Q: The target is a DUF1292 domain-containing protein from Negativicoccus succinicivorans: MNDTEVKERLAELGVVETEAEDEVLLVQDFADGRYAVITDSEGRAPETFAEELYWTLYADDGEFLWTVTIQDGAALADLLAAGAGDEDLITRMSDLRAKNTEEFLNRQ

The starting binder is an antibody Fv: VH: EVQLVQSGAEVKKPGSSVKVSCKASGYTFSKKTISWVRQAPGQGLEWMGEIRLEKGTTYYAQKFQGRVTITADESTSTAYMELSSLRSEDTAVYYCARLRLLFSVLDSWGQGTLVTVSS VL: NFMLTQPHSVSESPGKTVTISCTRSSGSSKLKDAQWYQQRPGSAPTTVIYREGFRSSGVPDRFSGSIDSSSNSASLTISGLKTEDEADYYCQSYDSRIVILVFGGGTKLTVL

The two are predicted to dock like this:
């Protein structure tokens, strides 16, 4: 799946381009007002979806909550497509964050 | 390229005021936030306040409330910080910096303006 | 309001690894992210790390950041130390709800 196909799939799954502070960002809104921003490792909109992505959750007032690393854009799309609602997705992202941390520490 | 260019050094007497300018280029000035930060000789960084240009709202650190005024002129893409009732303790380098609110980061800094307060 | 506490100085040899801590004072909120700035003598600060570990453009990957919520602290880690890394380092946090930006007291890094 190339970058164009991944980007189109993410758009179908509710990831939209949003202008904020003179930047275009990939954003996913949740019903309770929380939102996620999808970026590369420098906090910018990804130029490729074949590399690691950062999914960052914010509260409805813009407070940073936490970030999780996703293997690539296809993995992100699979996580979104498996959806059973907002809370299910956010819980699975939090579980992935915990799993990623455990794997990193075990490799030390 | 984002640039913030500040006005030149100033020497002031106690009780006077100083107004430092910060001219922005390389981005849409009206959609970003400018913070002002100072650093006394040999000391750390101290936040003074910010102006959120999209709505024109200003916020000040409690320490400077009542003495600092932050303004902007969108037609010249220039922010200003005015500090009144100057004391010798106000001798510092004054920086403007662009704040990316979403990421809570000052991502571009002016070169600094030395303000010396002496009798 | 809250305070961020950093060690006054740290030192280490070229090629080694150093960690600079940044601890938030007690309060109603925990530290969730931190921004890190490098300042060389006579120069304006430059951005190194923000949030949980995003590197600013052009910052080498030997710079990394982390958050430890259990100790209410952030860490800047610099591996493969170079003499050019000798500088003052400041942590920063921002509360957008009450609009307050707080710097740590700064840490002088010496590379011996």
């Amino acid at each position: 799946m190339n970058d164009t196909e991944v980007k189109e799939r993410l758009a179908e799954l509710g990831v939209v381009e949003t202008e904020a502070e003179d930047e275009v960002l990939l954003v996913q809104d949740f019903a309770d007002g929380r939102y996620a921003v999808i970026t590369d490792s420098e906090g910018r909109a990804p130029e490729t979806f074949a590399e690691e992505l950062y999914w960052t959750l914010y509260a409805d007032d813009g407070e940073f909550l936490w970030t999780v690393t996703i293997q690539d854009g296809a993995a992100l799309a699979d996580l979104l497509a498996a959806g059973a609602g907002d809370e299910d997705l956010i819980t699975r992202m939090s579980d992935l964050r915990a799993k990623n941390t455990e794997e990193f520490l075990n490799r030390q | 390229e984002v640039q913030l260019v500040q006005s030149g050094a100033e020497v002031k007497k106690p009780g006077s005021s100083v107004k430092v300018s910060c001219k922005a280029s390389g981005y849409t000035f009206s959609k970003k936030t400018i913070s002002w930060v100072r650093q006394a000789p040999g000391q750390g960084l101290e936040w003074m306040g910010e102006i959120r240009l999209e709505k024109g709202t200003t916020y000040y650190a409690q320490k400077f409330q009542g003495r600092v005024t932050i303004t902007a002129d969108e037609s010249t893409s220039t922010a200003y910080m005015e500090l009144s009732s100057l004391r010798s303790e106000d001798t510092a380098v004054y920086y403007c910096a662009r704040l990316r609110l979403l990421f809570s980061v000052l991502d571009s800094w002016g070169q600094g303006t030395l303000v010396t307060v002496s009798s | 309001n809250f305070m961020l506490t950093q060690p006054h100085s740290v030192s280490e040899s070229p090629g080694k690894t150093v960690t600079i801590s940044c601890t938030r004072s007690s309060g109603s909120s925990k530290l969730k992210d931190a921004q890190w700035y490098q300042q060389r003598p006579g120069s304006a600060p430059t951005t190194v790390i923000y949030r949980e570990g995003f590197r600013s453009s052009g910052v080498p990957d030997r710079f990394s950041g982390s958050i430890d919520s259990s100790s209410n602290s952030a860490s800047l880690t610099i591996s493969g130390l170079k003499t050019e890394d000798e500088a003052d380092y400041y942590c920063q946090s921002y509360d957008s709800r009450i609009v307050i930006l707080v710097f740590g007291g700064g840490t002088k890094l010496t590379v011996l």

Where do they meet?

A: The site includes an acidic stretch, Glu21 to Glu23, a loop around Gly43, and the aromatic residues Tyr54, Tyr58 and Phe64. Every structure and outcome here comes from computation rather than measurement. Binder residues carry H: or L: for the heavy or light chain, target residues have no prefix, and numbering is sequential along each chain.

Q: How does H:L99Y/L:E52D compare with the start?

A: It is a large predicted loss, with no reliable pose. In the start, H:Leu99 in CDR-H3 only grazes Glu21, while L:Glu52 in CDR-L2 rests against Phe64 and forms a salt bridge with the target's Arg97. The shorter aspartate may not reach that partner, but either substitution could be responsible.

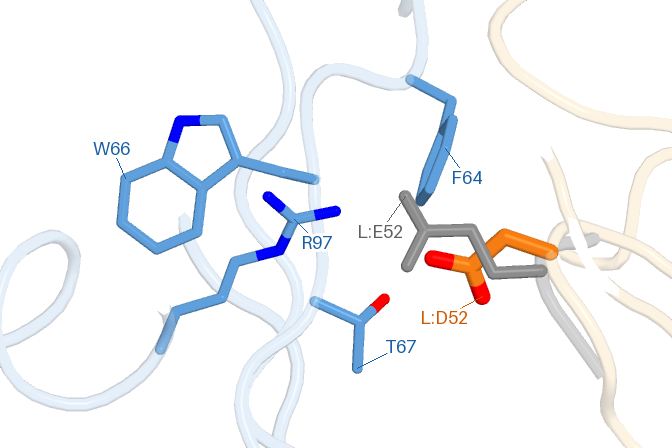
L:E52D laid onto the starting pose near Phe64, Trp66, Thr67 and Arg97, with the old side chain gray, the new one orange and target residues blue. Throughout, dashed lines are the polar contacts of just the one model drawn; the text goes by what most predictions agree on, which may be fewer bonds.

Q: What about L:R51N/L:F54Q?

A: It badly underperforms the start in silico. Within CDR-L2, L:Arg51 lies against Phe64, and L:Phe54 against Gly43 and Tyr54. Smaller polar amides probably cover these surfaces poorly, though the variant cannot be placed with confidence.

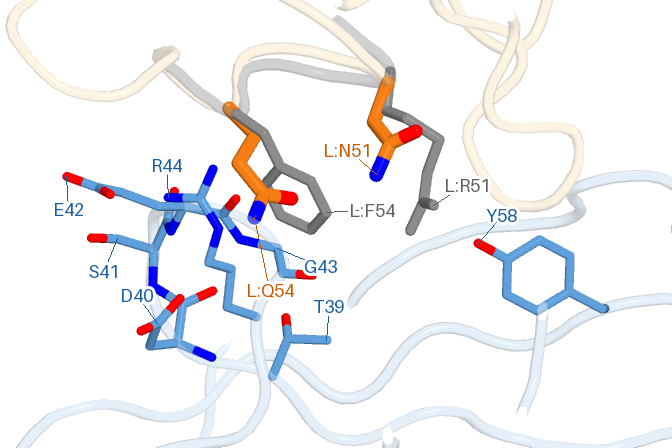
L:R51N/L:F54Q laid onto the starting pose, with Thr39 through Arg44 and Tyr58.

Q: And L:F54Q/L:S57W?

A: This is far inferior by the score, so the start remains the current lead. The variant removes the same aromatic ring and adds a bulky one where L:Ser57 brushes Glu42. No dependable pose emerges. The shared L:F54Q is a plausible cause of both losses, but neither variant isolates it.

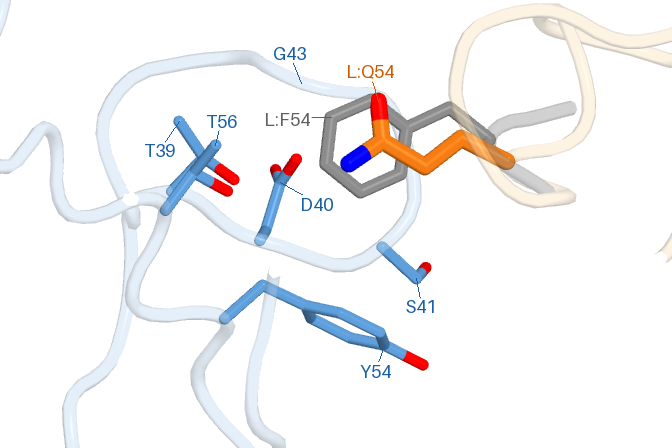
L:F54Q laid onto the starting pose near Gly43, Tyr54 and Thr56.

Q: What does H:R98K/L:R55V do?

A: It outperforms the start in silico and becomes the current lead. In CDR-H3, H:Arg98 has no steady target contact, and lysine just reaches Asp22. In CDR-L2, L:Val55 skims Ser41 and Glu42 as the arginine does. Elsewhere, H:Lys32 switches its salt bridge from Glu23 to Asp22, and H:Arg100 comes near the like-charged Arg44. These shifts do not clearly explain the gain or assign it to either substitution.

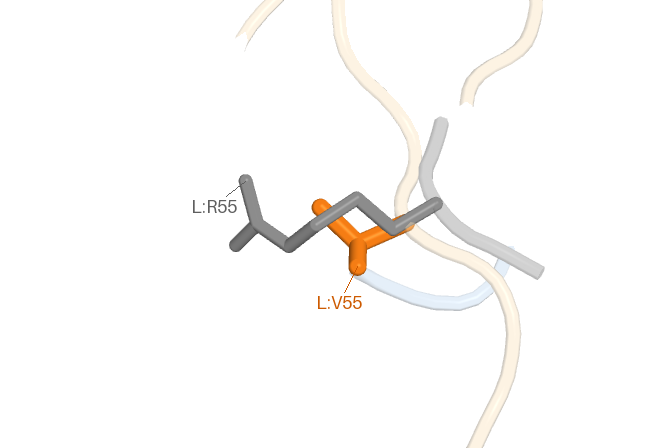
L:R55V, with no target residue close enough to be drawn.

Q: How does L:V55R/L:R97W fare?

A: The predicted loss against the current lead is large. The restored L:Arg55 makes only glancing contact with Ser41. In CDR-L3, L:Arg97 forms salt bridges with Asp61 and Glu63, whereas tryptophan merely brushes Asp61. Losing that charge pairing probably hurts, although the reversion may contribute.

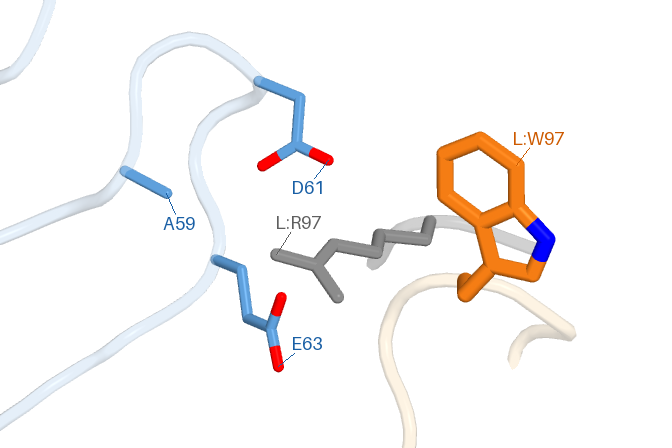
L:R97W beside Ala59, Asp61 and Glu63.

Q: What happens with H:R100H?

A: It falls far below the current lead by the score and has no trustworthy pose. H:Arg100 in CDR-H3 forms a salt bridge with Glu23 and a hydrogen bond to the Gly43 backbone, despite the nearby Arg44. Histidine is shorter and mostly neutral, so it probably cannot do both jobs.

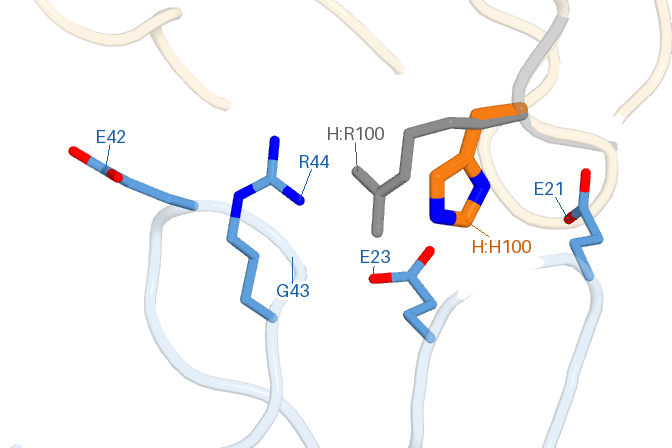
H:R100H laid onto the current lead's pose near Glu23, Gly43 and Arg44.

Q: And H:R100G?

A: Again a large predicted loss, with the binding geometry unresolved. Glycine removes the positive charge near Arg44, but also the side chain that reaches Glu23 and Gly43. Those bonds appear to outweigh any repulsion, and glycine may also loosen the loop.

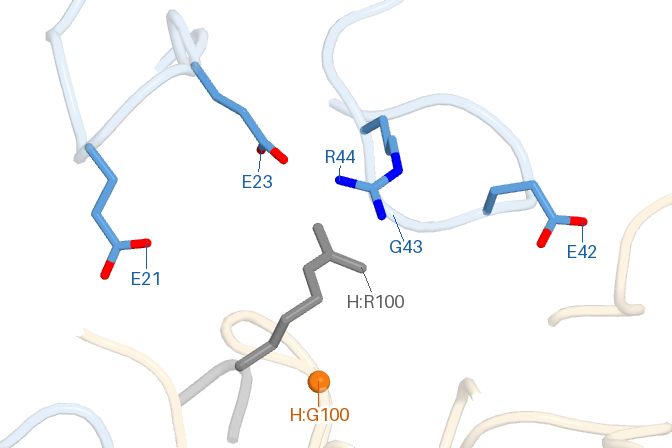
H:R100G with Glu21, Glu23, Gly43 and Arg44.

Q: What comes of H:L99R?

A: It underperforms severely in silico and yields no reliable pose. H:Leu99 hardly touches Glu21, so its contacts do not explain this. Since the earlier variant with tyrosine here also loses, leucine may help shape CDR-H3.

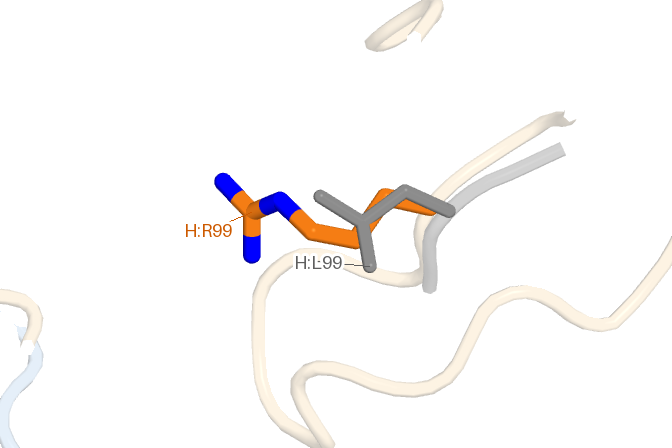
H:L99R, with no target residue near enough to show.

Q: How about H:L101F?

A: By the score, it is far inferior to the current lead. H:Leu101 in CDR-H3 nestles against Glu21 and hydrogen-bonds to it through its own backbone. Phenylalanine keeps the bond but loses the packing, and the neighbouring H:Leu102 loses its backbone bond to Glu21. The ring may displace the loop, at a cost that new contact between H:Phe103 and Thr39 does not repay.

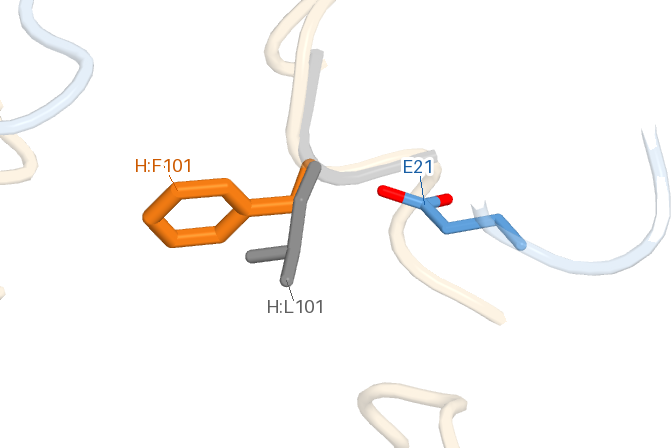
H:L101F next to Glu21.

Q: What is the result for H:L102Y?

A: A large predicted loss, without a credible pose. H:Leu102 sits against Val37 and Tyr58 while its backbone bonds to Glu21 and Tyr58. A larger side chain with a polar tip may fit this hydrophobic patch poorly and disturb those bonds.

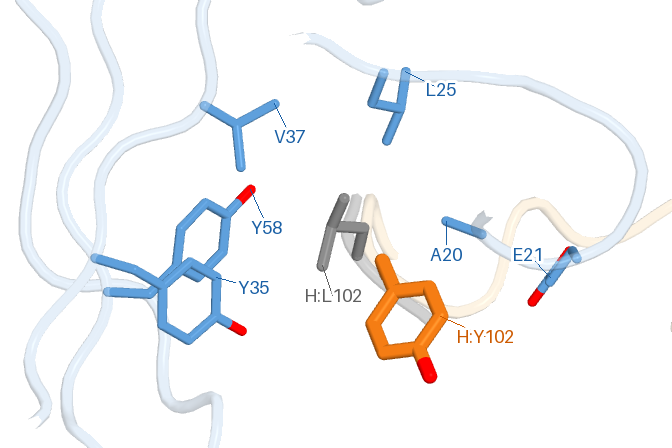
H:L102Y among Glu21, Leu25, Tyr35, Val37 and Tyr58.

Q: Where does H:R100Y rank?

A: It greatly underperforms the current lead in silico, and its placement is uncertain. Tyrosine offers bulk and a hydroxyl but no charge for Glu23. Together with histidine and glycine, it suggests that this position depends on arginine's reach and positive charge.

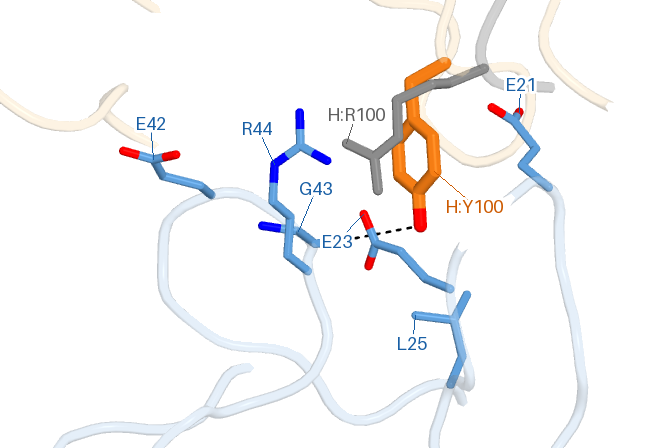
H:R100Y with Glu23, Leu25, Gly43 and Arg44.

Q: What does L:F54M do?

A: It is a predicted loss, though milder than the preceding ones. Methionine keeps the contact with Tyr54 but gives up the one with Gly43. Framework residue L:Tyr50 gains a hydrogen bond to the Gly43 backbone, while H:Lys32 loses its salt bridge to Asp22. A flat ring seems to suit this surface better than a flexible hydrophobic chain.

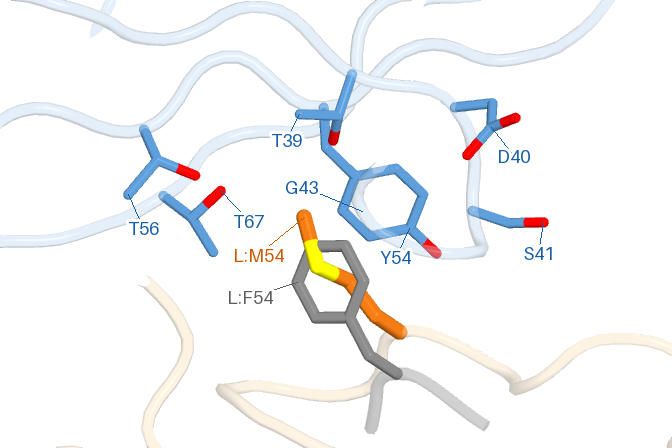
L:F54M near Gly43, Tyr54, Thr56 and Thr67.

Q: How does H:D107S compare?

A: It is superior by the score and is carried forward in the current lead. Aspartate and serine at this CDR-H3 position both only graze Arg44, so direct contacts offer no explanation. Removing a negative charge may help against an acidic target, or may alter how the loop sits.

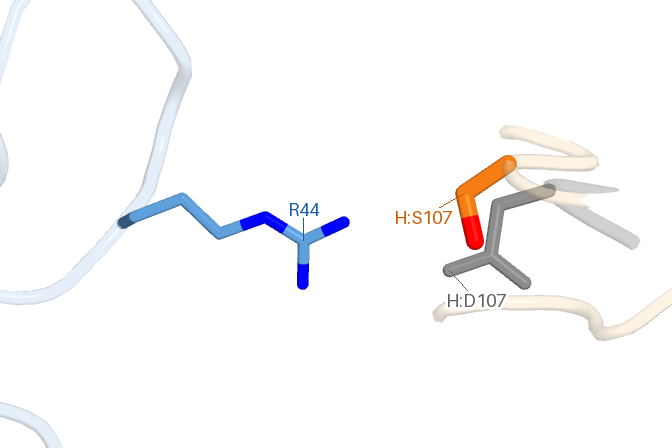
H:D107S beside Arg44.

Q: And H:K32S?

A: This brings a predicted gain, and the variant takes over as the current lead. H:Lys32 in CDR-H1 presses on Asp22 and forms a salt bridge with it, whereas serine lightly touches Glu21 and Asp22. Around it, H:Tyr27 now meets Asp22, H:Lys31 bonds to Asp22 backbone to backbone, and H:Thr33 hydrogen-bonds to Glu21. H:Thr28 loses its packing against Asp22, and H:Leu102 its backbone bond to Glu21. The small side chain may let CDR-H1 settle more closely onto the acidic stretch.

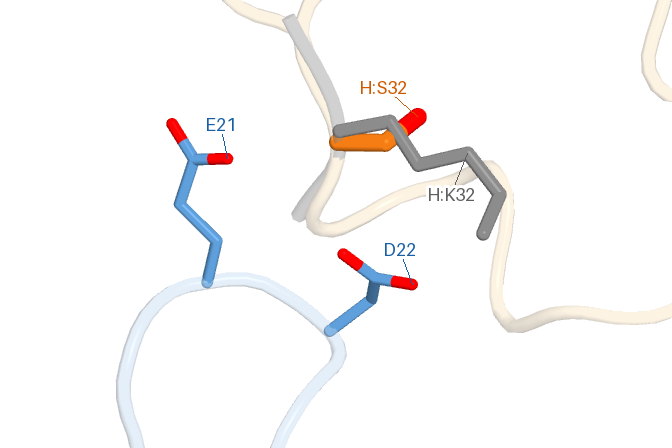
H:K32S with Glu21 and Asp22.

Q: What about H:K98Y?

A: It underperforms the current lead by a wide margin in silico. H:Lys98 by now forms a salt bridge with Asp22, although it lies near Arg44. Tyrosine contacts and hydrogen-bonds to Asp22 without pairing its charge. H:Leu102 regains its bond to Glu21, but H:Lys31 loses its hold on Asp22 and H:Thr33 its bond to Glu21. Both the missing charge and the disturbed CDR-H1 may matter.

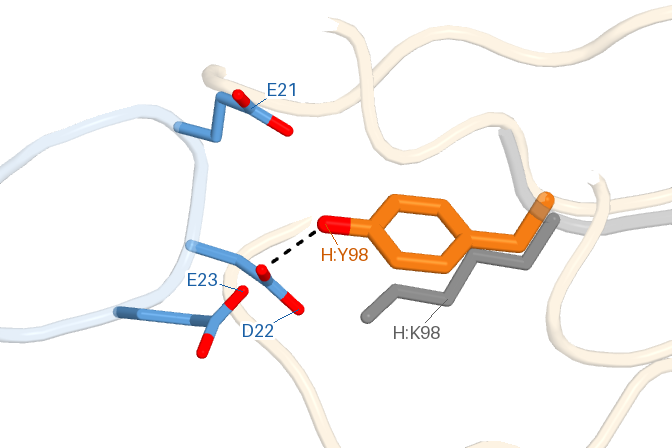
H:K98Y near Glu21, Asp22 and Glu23.

Q: Which design ranks highest overall?

A: The one carrying H:K32S/H:R98K/H:D107S/L:R55V, which is far superior to the start by the score and has a confidently predicted interface. Its sequence is: VH: EVQLVQSGAEVKKPGSSVKVSCKASGYTFSKSTISWVRQAPGQGLEWMGEIRLEKGTTYYAQKFQGRVTITADESTSTAYMELSSLRSEDTAVYYCAKLRLLFSVLSSWGQGTLVTVSS VL: NFMLTQPHSVSESPGKTVTISCTRSSGSSKLKDAQWYQQRPGSAPTTVIYREGFVSSGVPDRFSGSIDSSSNSASLTISGLKTEDEADYYCQSYDSRIVILVFGGGTKLTVL

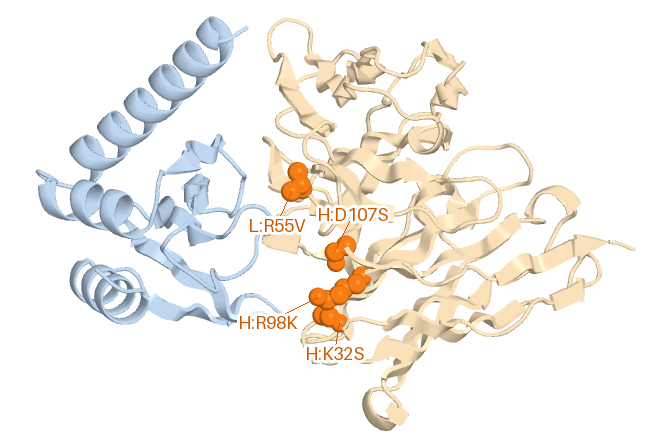
The whole final complex, with the target pale blue, the binder pale orange and side chains that differ from the start as orange spheres.

Q: What does this target want from a binder?

A: At the acidic stretch, the predictions favor well-placed positive charges: H:Lys31 for Glu19, H:Lys98 for Asp22 and H:Arg100 for Glu23. Placement seems to matter more than total charge, since small H:Ser32 is preferred to lysine. H:Ser107 is also favored over aspartate, while L:Val55 is supported only in combination with H:Lys98.

For packing, they favor H:Leu101 against Glu21, H:Leu102 against Val37 and Tyr58, and the ring of L:Phe54 across Gly43, Tyr54 and Thr67. H:Phe103 also covers Gly43. Around Phe64, the model retains long charged side chains, with L:Arg51 bonding to Tyr58, L:Lys32 pairing with Glu63 and L:Glu52 with the target's Arg97, though no variant isolates their contributions.

The predictions argue against aromatic replacements for H:Lys98, H:Arg100, H:Leu101 or H:Leu102, against stripping the side chain from H:Arg100, against arginine in place of H:Leu99, and against giving up the ring of L:Phe54.